Nanobody design against TonB from Aureibacter tunicatorum

The target was protein TonB from Aureibacter tunicatorum, possibly a single domain of it: MMILLGLNATFSFAQNGEKAKRKYKIRDNEKVYFRPDERPTYKDGRKAYFSELSRSLNYPIKARRFGIDGRVLVEVLLDEHGNIYGTEILEGPGYGLNEEAERVVLKIKGWLPAKENNEPVKSSIIIPVIFYLRK

The starting nanobody, numbered sequentially along its chain, was: QVQLVESGGGLVQAGGSLRLSCAASGFTISNLRLAWYRQAPGKEREWVAAIYSGSGFIRYADSVKGRFTISRDNAKNTVYLQMNSLKPEDTAVYYCNVRGLGGSGVRVDYWGQGTQVTVSA

Folding the sequences together gives this model.
């Protein structure tokens, strides 16, 4: 079962002030917006995205064997066309869960790009991927 | 126990080539973000090239596009930087960078000690 908690939401307000109102970070010599004017969106909406994510996940054998549940935070880098050009695991329990989360996130196509001043821009979002075992 | 060791630096004439290696120990580099940075005397460290985790997408700084190639060999647990058509402006200490997760499961950057590249006019 997958529960979505706001993409990128937690980073925007912990650092309020001039720096906390920054809209982008420089990543590998490029502006990558984490707080653009218009956030990237999934073509069929948020509910459809997380439904597809949940449907696509496989529980890794090692994690199942050791009874490991948990949340993987996948940072996703989107280009000006909505294509994913990179991912990074920000947090995860291991046991194969991190790799599985990345695999599914990369598999799902259909993002629309972020916009800043009405121009498509590179952006980042954080997708929580939650694994739990049924009793 | 995590170590990154760069090698392959040296002195070379402008127009020449060098291949840098970064051998990792204590962890496996497959599916991790791998990068090279450089720092010239008196300047801030700057990013040169990266291979992103998951996707394996490769990106380069504008100043090195077409001349440098980043690659990895998972069997040898090593990342490379092939540097061709070198210019005096490429003179710097080159650092290997790998992003992984620490013992707490939170992202940590690992750095090598660097290898000097000097390009003479």
């Amino acid at each position: 079962m997958m529960i979505l908690l706001g993409l990128n939401a937690t980073f925007s307000f912990a650092q309020n002030g001039e720096k906390a109102k920054r809209k982008y970070k420089i990543r590998d010599n490029e502006k990558v917006y984490f707080r653009p004017d218009e956030r990237p969106t999934y073509k069929d909406g948020r509910k459809a995205y997380f439904s597809e994510l949940s449907r696509s996940l496989n529980y890794p054998i090692k994690a199942r064997r050791f009874g490991i549940d948990g949340r993987v935070l996948v940072e996703v880098l989107l280009d000006e066309h909505g294509n994913i050009y990179g991912t990074e695991i920000l947090e995860g329990p291991g046991y194969g869960l991190n790799e599985e989360a990345e695999r599914v996130v990369l598999k799902i196509k259909g993002w629309l790009p972020a916009k800043e001043n009405n121009e498509p821009v590179k952006s980042s979002i954080i997708i929580p991927v939650i694994f739990y075992l049924r009793k | 126990q995590v170590q990154l060791v760069e090698s392959g630096g040296g002195l070379v004439q402008a127009g020449g080539s060098l291949r840098l290696s970064c051998a990792a120990s204590g962890f496996t580099i497959s599916n991790l973000r791998l990068a090279w940075y450089r720092q010239a005397p008196g300047k801030e460290r700057e990013w040169v090239a990266a291979i992103y985790s998951g996707s394996g997408f490769i990106r380069y700084a504008d100043s090195v596009k077409g001349r440098f190639t980043i690659s990895r060999d998972n069997a040898k647990n090593t990342v490379y930087l092939q540097m061709n058509s070198l210019k005096p402006e490429d003179t710097a200490v080159y650092y290997c960078n790998v992003r992984g997760l620490g013992g707490s499961g939170v992202r940590v950057d690992y750095w090598g000690q660097g290898t000097q590249v000097t390009v003479s006019a």

All structures and effects described here are model predictions, and none was checked by experiment.

Trial 1 introduced Tyr52Arg/Arg59Thr into CDR2 of the starting design and was predicted to impair binding. The binder's Tyr52 had hydrogen-bonded to the target's Asp28 and rested against its Leu77 and Gly86. Arg59 of the binder had formed a salt bridge with the target's Glu30 and lain against its Tyr85, although close to the like charge of its Lys122. The variant could not be placed reliably on the target. Losing either the aromatic ring or the salt bridge could have been responsible.

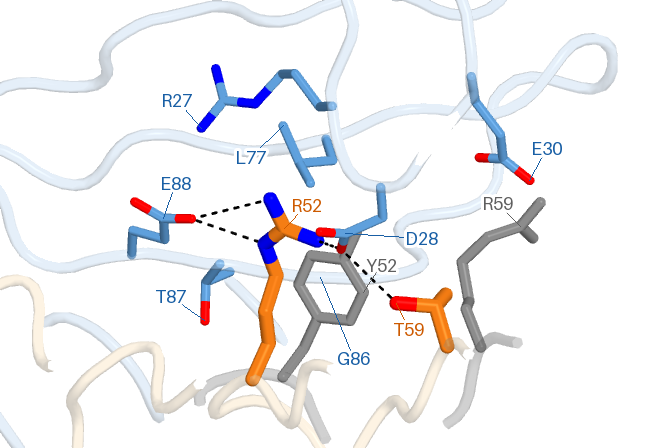
Tyr52Arg/Arg59Thr near target residues including Asp28, Glu30 and Leu77, with old side chains in gray, new ones in orange and the target in blue. These views use one predicted model apiece and draw its polar contacts as dashes; the text goes by what most predictions agree on, which may be fewer bonds.

In trial 2, Arg33Asn/Tyr52His was predicted to be highly damaging. Arg33, in the binder's CDR1, had made salt bridges with the target's Asp28 and Glu88. Asparagine is shorter and uncharged, while histidine offers a smaller ring than tyrosine and lacks its hydroxyl. No dependable complex emerged, perhaps because both mutations removed partners of the target's Asp28.

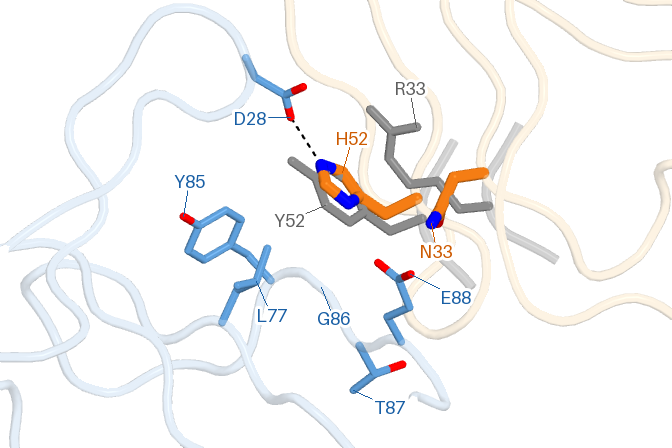
Arg33Asn/Tyr52His with the target's Asp28, Leu77, Tyr85 and Glu88.

Trial 3, Gly54Ser in CDR2, was predicted to be neutral and was not kept. The glycine had only grazed the target's Glu102 and Leu106, and the serine just reached Glu102. Nearby, the binder's Tyr52 gained packing against the target's Glu88, while the binder's Ser53 lost a backbone hydrogen bond to the target's Thr87. This peripheral position seemed to have room for a small side chain without profiting from it.

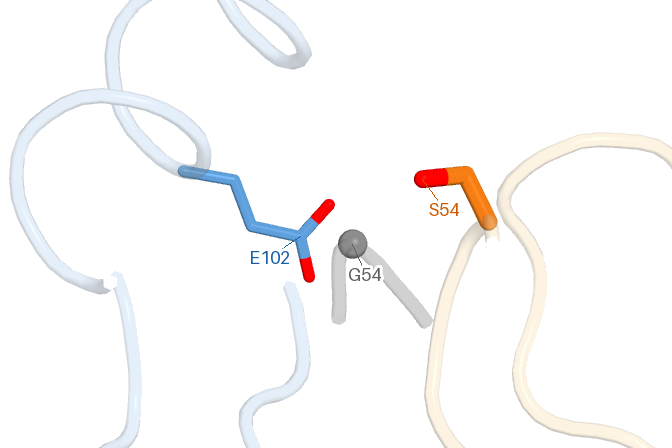
Gly54Ser beside the target's Glu102, with the old binder laid onto the new pose.

Computed binding went down sharply in trial 4, with Asn31Arg/Arg59Tyr. Asn31 in CDR1 had been in faint contact with the target's Glu99, so an arginine might have seemed a suitable partner. Tyrosine at binder position 59, however, could not replace the salt bridge to the target's Glu30. The variant's placement was too uncertain to show whether either new side chain found a contact.

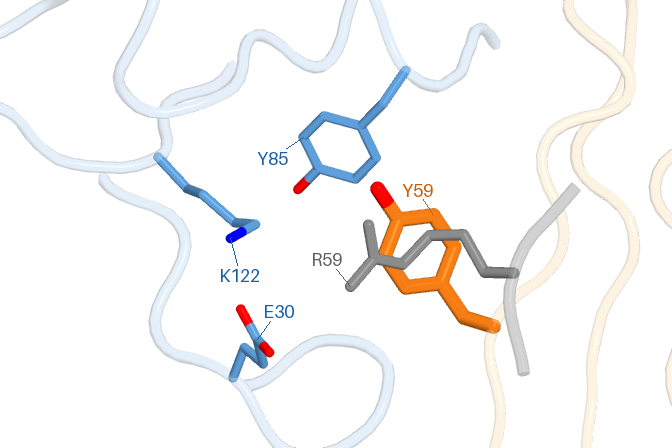
Arg59Tyr among the target's Glu30, Tyr85 and Lys122.

Trial 5 made the CDR1 mutation Leu32Tyr, which was expected to enhance affinity and gave the best design so far. Neither side chain kept a consistent contact with the target. The binder even lost the salt bridge from its Arg33 to the target's Glu88, along with hydrogen bonds from its Trp47 and Gly105 to the target's Asp28 and Gly92, respectively. The contacts did not explain the gain.

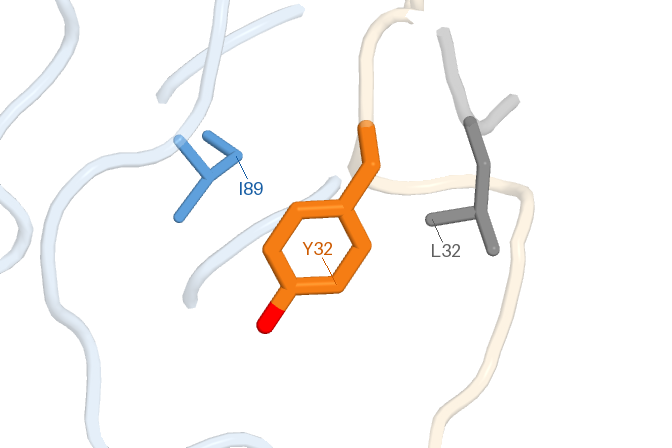
Leu32Tyr near the target's Ile89.

Val108Thr, added to the Tyr32 design in trial 6, was predicted to be tolerated, with no clear benefit, and was set aside. This CDR3 position had no lasting contact with the target as either valine or the similarly shaped, more polar threonine. The pose shifted and brought the binder's Arg99 near the like charge of the target's Lys25, apparently at little net cost.

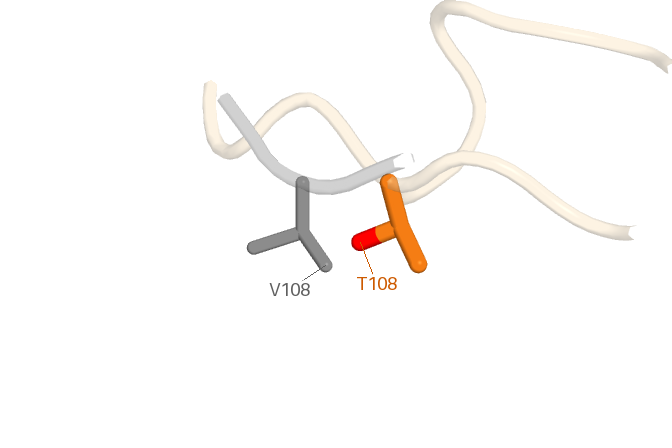
Val108Thr, with no target residue close enough to be drawn.

In trial 7, Asn31Asp was expected to reduce affinity greatly, and the model gave no trustworthy pose. Although the binder's asparagine had only brushed the target's Glu99, the mutation put a negative charge beside that acidic helix residue with almost no change in size. Repulsion was a plausible cause. Since the earlier arginine here had also been part of an unfavorable variant, there was no evidence that a positive charge would help instead.

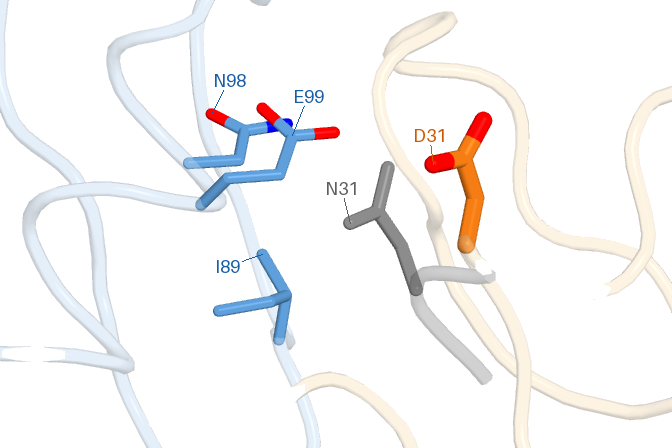
Asn31Asp near the target's Ile89, Asn98 and Glu99.

Trial 8 combined Ser53Asp in CDR2 with Leu101Asn in CDR3 and was predicted to be strongly deleterious. The binder's Ser53 had hydrogen-bonded to the target's Thr87 backbone and to its Glu102, while the binder's Leu101 had sat against the target's Leu90 and Glu91. No convincing binding arrangement was found. Aspartate would face a like charge and lacks serine's hydroxyl donor, and asparagine would give up nonpolar packing, so either could have done the harm.

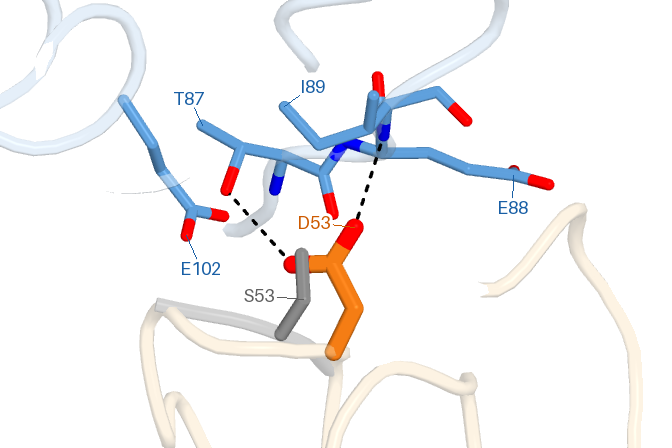
Ser53Asp with the target's Thr87, Glu88, Ile89 and Glu102.

Ile29Phe/Val108Thr, in trial 9, was predicted to be advantageous, and both mutations joined Tyr32 in the best design so far. Neither position contacted the target consistently, before or after. Elsewhere, the binder's Arg33 and Tyr52 gained packing against the target's Arg27, and the Arg33 backbone hydrogen-bonded to the target's Glu88. Because Val108Thr alone had been neutral, the gain probably came from Phe29 or from the combination, possibly through a change in how CDR1 was supported.

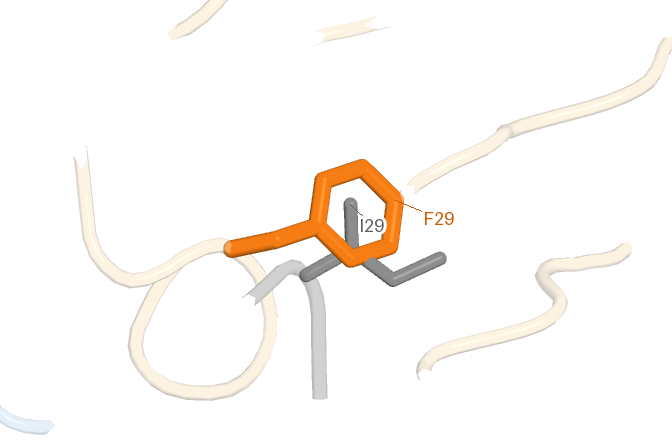
Ile29Phe, with no target residue near enough to appear.

Computed binding went down in trial 10, with Ser53Thr/Ser55Tyr in CDR2. The binder's Thr53 kept the side-chain hydrogen bonds to the target's Thr87 backbone and Glu102, but lost the backbone-to-backbone bond with Thr87. Tyr55 packed against the target's Leu106, which the serine had hardly reached. Despite some new contacts elsewhere, the binder's Asn31 lost its backbone pairing with the target's Ile89, and the binder's Arg33 lost the contacts gained in the previous trial. The added bulk may have disturbed the close fit along the target's strand.

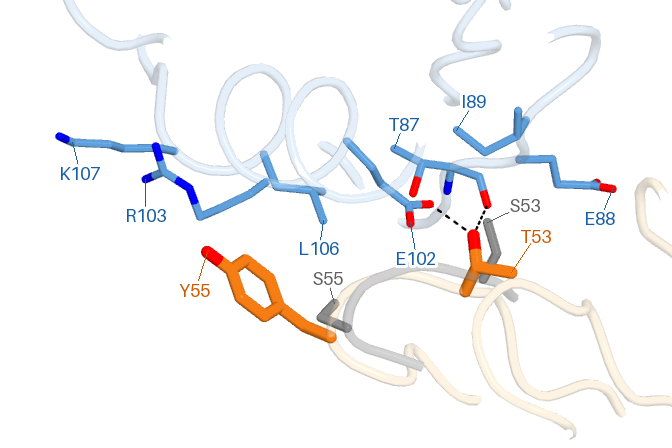
Ser53Thr/Ser55Tyr near target residues including Thr87, Glu102 and Leu106.

Trial 11, Tyr32Leu, restored the original residue and was predicted to improve binding, giving a new best design so far that retained Phe29 and Thr108. The tyrosine had by then been in slight contact with the target's Glu88, Ile89 and Leu90, and the leucine only skimmed Glu88 and Ile89. The binder's Arg107 gained packing against the target's Leu90 and no longer lay near its positively charged Arg27, which may have helped. Set against trial 5, this suggested that the preference at position 32 depended on the rest of the binder, perhaps on nearby Phe29.

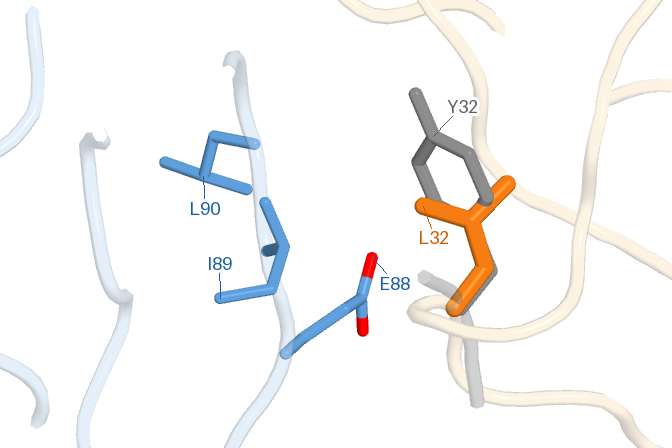
Tyr32Leu alongside the target's Glu88, Ile89 and Leu90.

In trial 12, Ala50Lys/Arg107Met was predicted to impair binding severely. Lys50 in CDR2 formed a salt bridge with the target's Asp28, which the alanine had scarcely touched. Met107 in CDR3 packed against the target's Ile89 and Leu90 but gave up the arginine's salt bridge to Glu88. The binder's Arg99 picked up a bridge to that glutamate, while the binder's Asn31 lost its backbone bond and packing with the target's Ile89. New charge pairs were thus not enough, though the damage could not be assigned to one mutation.

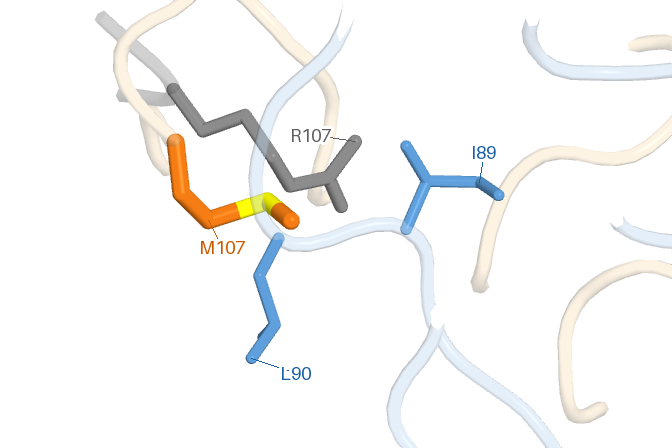
Arg107Met next to the target's Ile89 and Leu90, with the old binder laid onto the new pose.

Trial 13, Tyr52His/Phe57Ile, was expected to reduce affinity by a wide margin. The binder's Tyr52 had packed against the target's Arg27, Asp28, Leu77 and Gly86 and hydrogen-bonded to Asp28, whereas histidine kept only the Gly86 contact. The binder's Phe57 had covered the target's Ile84, Tyr85, Gly86 and Leu106, whereas isoleucine reached only Tyr85. The smaller side chains seemed unable to cover this stretch of the target as the larger rings had.

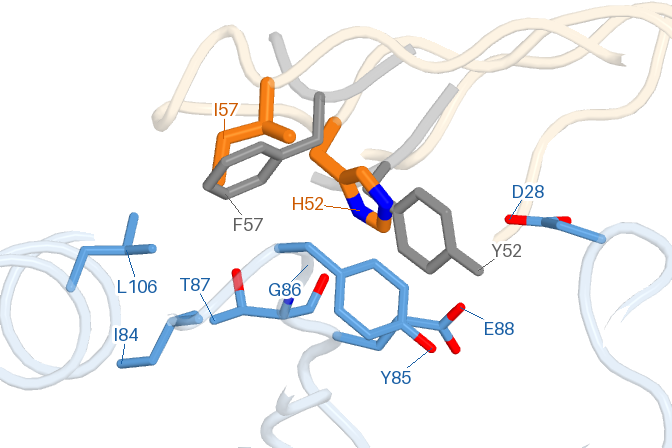
Tyr52His/Phe57Ile with target residues including Asp28, Ile84, Tyr85, Gly86 and Leu106.

Tyr52Leu/Phe57Asp, at the same CDR2 positions in trial 14, was predicted to be very damaging, and no reliable pose was obtained. Leucine is nonpolar but has neither tyrosine's flat face nor its hydroxyl, and aspartate would put a charge where phenylalanine had covered largely nonpolar target surface. The result again suggested a need for large rings, without separating the positions.

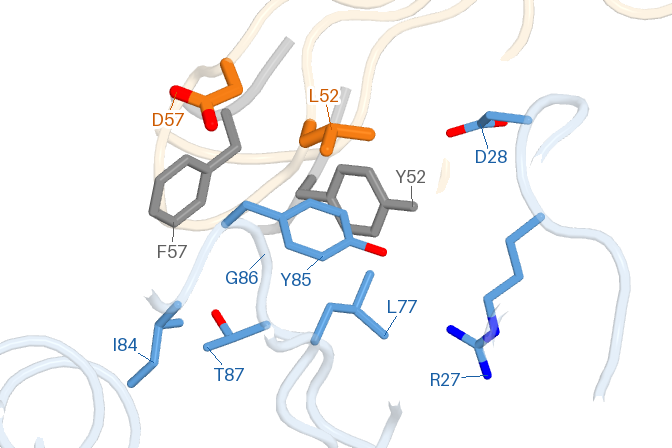
Tyr52Leu/Phe57Asp with target residues including Asp28, Leu77, Ile84 and Tyr85.

Computed binding went up in trial 15, and its CDR2 mutations, Ser55Thr/Ile58Thr, were carried into the best design so far. Where the binder's Ser55 had only glanced off the target's Leu106, Thr55 hydrogen-bonded to the backbone of the target's Tyr85 and packed against that residue. Position 58 had no regular target contact in either form. The pose shifted, bringing the binder's Thr28 against the target's Glu99 and the binder's Trp47 and Ala50 into a hydrogen bond and packing, respectively, with the target's Asp28. The backbone pairing of the binder's Asn31 with the target's Ile89 was lost, so that bond did not appear essential. Threonine's hydroxyl and methyl offered a plausible explanation at position 55, but neither mutation was tried alone.

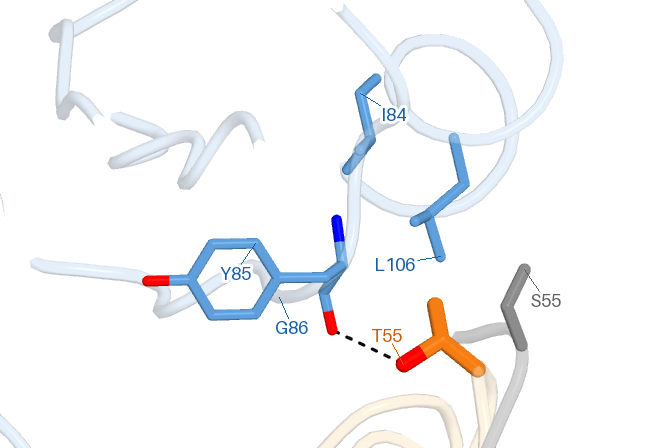
Ser55Thr near the target's Ile84, Tyr85, Gly86 and Leu106, with the old binder laid onto the new pose.

Trial 16 made Tyr52Pro/Gly105Ile and was predicted to be highly deleterious. In the shifted pose, the binder's Tyr52 had lain against the target's Leu77, Tyr85, Gly86 and Glu88 and hydrogen-bonded to Glu88. Gly105 in CDR3 had paired backbone to backbone with the target's Gly92. The variant had no credible placement. Proline removed the aromatic ring and restricts the backbone, and a branched isoleucine may not have suited the close approach that glycine allowed.

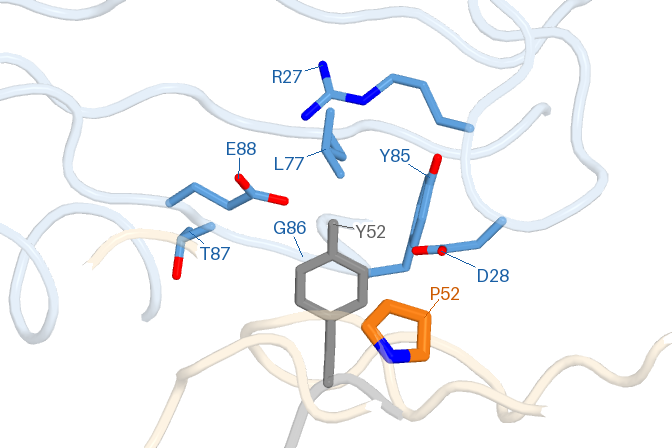
Tyr52Pro with target residues including Leu77, Tyr85, Gly86 and Glu88, with the variant laid onto the earlier design's pose.

With Arg33Ser/Phe57Ile in trial 17, computed binding fell steeply. The binder's Ser33 hydrogen-bonded to the target's Glu88 through both side chain and backbone, but the arginine's salt bridge to the target's Asp28 was gone. Ile57 kept contact with the target's Tyr85 and lost the phenylalanine's packing against Lys122. The pose moved and the binder's Arg99 took up a salt bridge with the target's Asp28, which evidently did not make up for the combined changes.

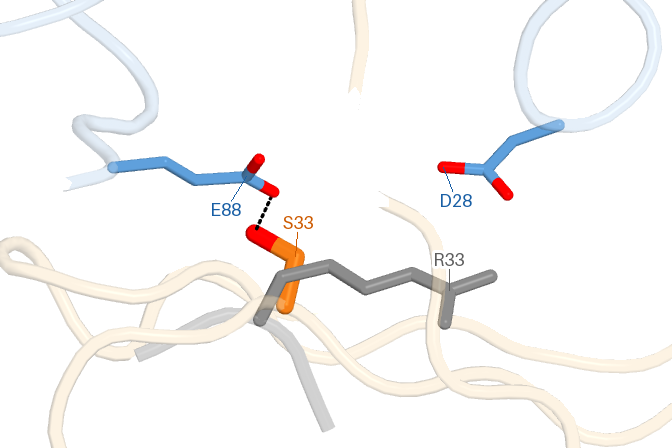
Arg33Ser with the target's Asp28 and Glu88.

Trial 18, Phe57His, was expected to reduce affinity substantially. Histidine still lay against the target's Tyr85 but no longer packed against its Lys122. As a single mutation, this tied the loss to binder position 57 itself. Together with the isoleucine and aspartate variants, it suggested that the site needed a side chain that was both broad and nonpolar.

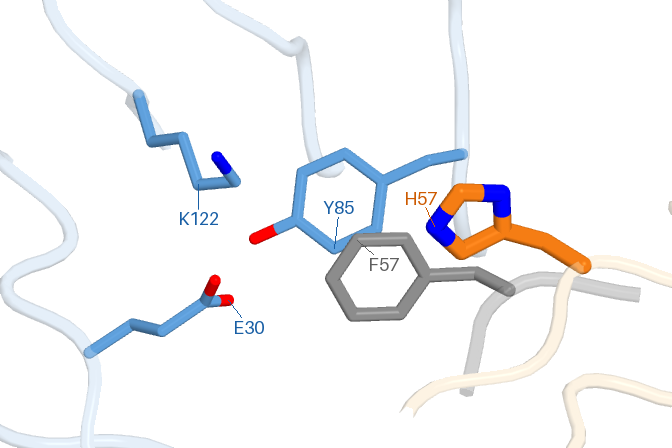
Phe57His near the target's Glu30, Tyr85 and Lys122.

The best design overall came from trial 15 and was predicted to bind far better than the start, with a confidently modelled interface. It carried Ile29Phe/Ser55Thr/Ile58Thr/Val108Thr, and its sequence was: QVQLVESGGGLVQAGGSLRLSCAASGFTFSNLRLAWYRQAPGKEREWVAAIYSGTGFTRYADSVKGRFTISRDNAKNTVYLQMNSLKPEDTAVYYCNVRGLGGSGVRTDYWGQGTQVTVSA

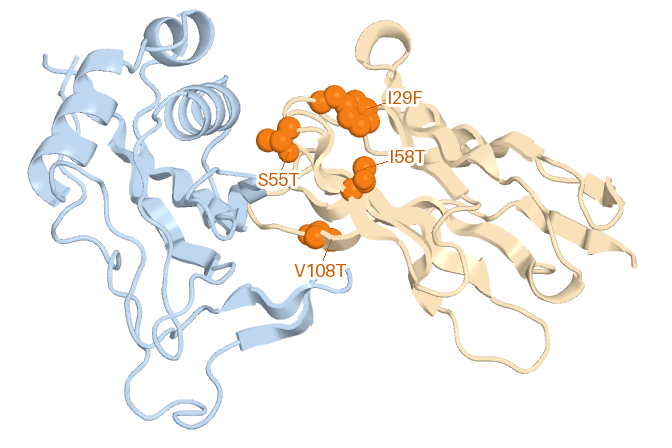
The whole final complex, with the target in pale blue, the binder in pale orange and the side chains that differ from the start as orange spheres.

The predictions favored a binder that laid large aromatic rings over the target's strands around Leu77, Tyr85 and Gly86. The clearest case was the binder's Phe57, and every variant that replaced its Tyr52 also fared worse, although always with a second mutation. They also favored keeping positive charges opposite the target's acidic residues, with the binder's Arg33 facing Asp28, Arg59 facing Glu30, Arg107 facing Glu75 and Glu88, and Arg99 facing Glu88. The evidence for Arg33, Arg59 and Arg107 came from paired mutations, and Arg99 was never varied.

Around that core, the favored binder had small hydroxyl side chains at positions 53 and 55, a nonpolar Leu101 against the target's Ile89 and Glu91, and Gly105 paired with the target's Gly92 backbone. Its framework Trp47 met the target's Asp28 and Asn29, and its Thr28, Ser30 and Asn31 offered neutral hydrogen-bonding groups to the target's Glu99 and Glu102. The predictions argued against acidic residues facing that helix, against shrinking the aromatic rings, and against trading an existing arginine for a new contact elsewhere. Positions with little direct contact, such as the binder's 29 and 32, offered room for improvement, but their predicted effects needed rechecking as the surrounding sequence changed.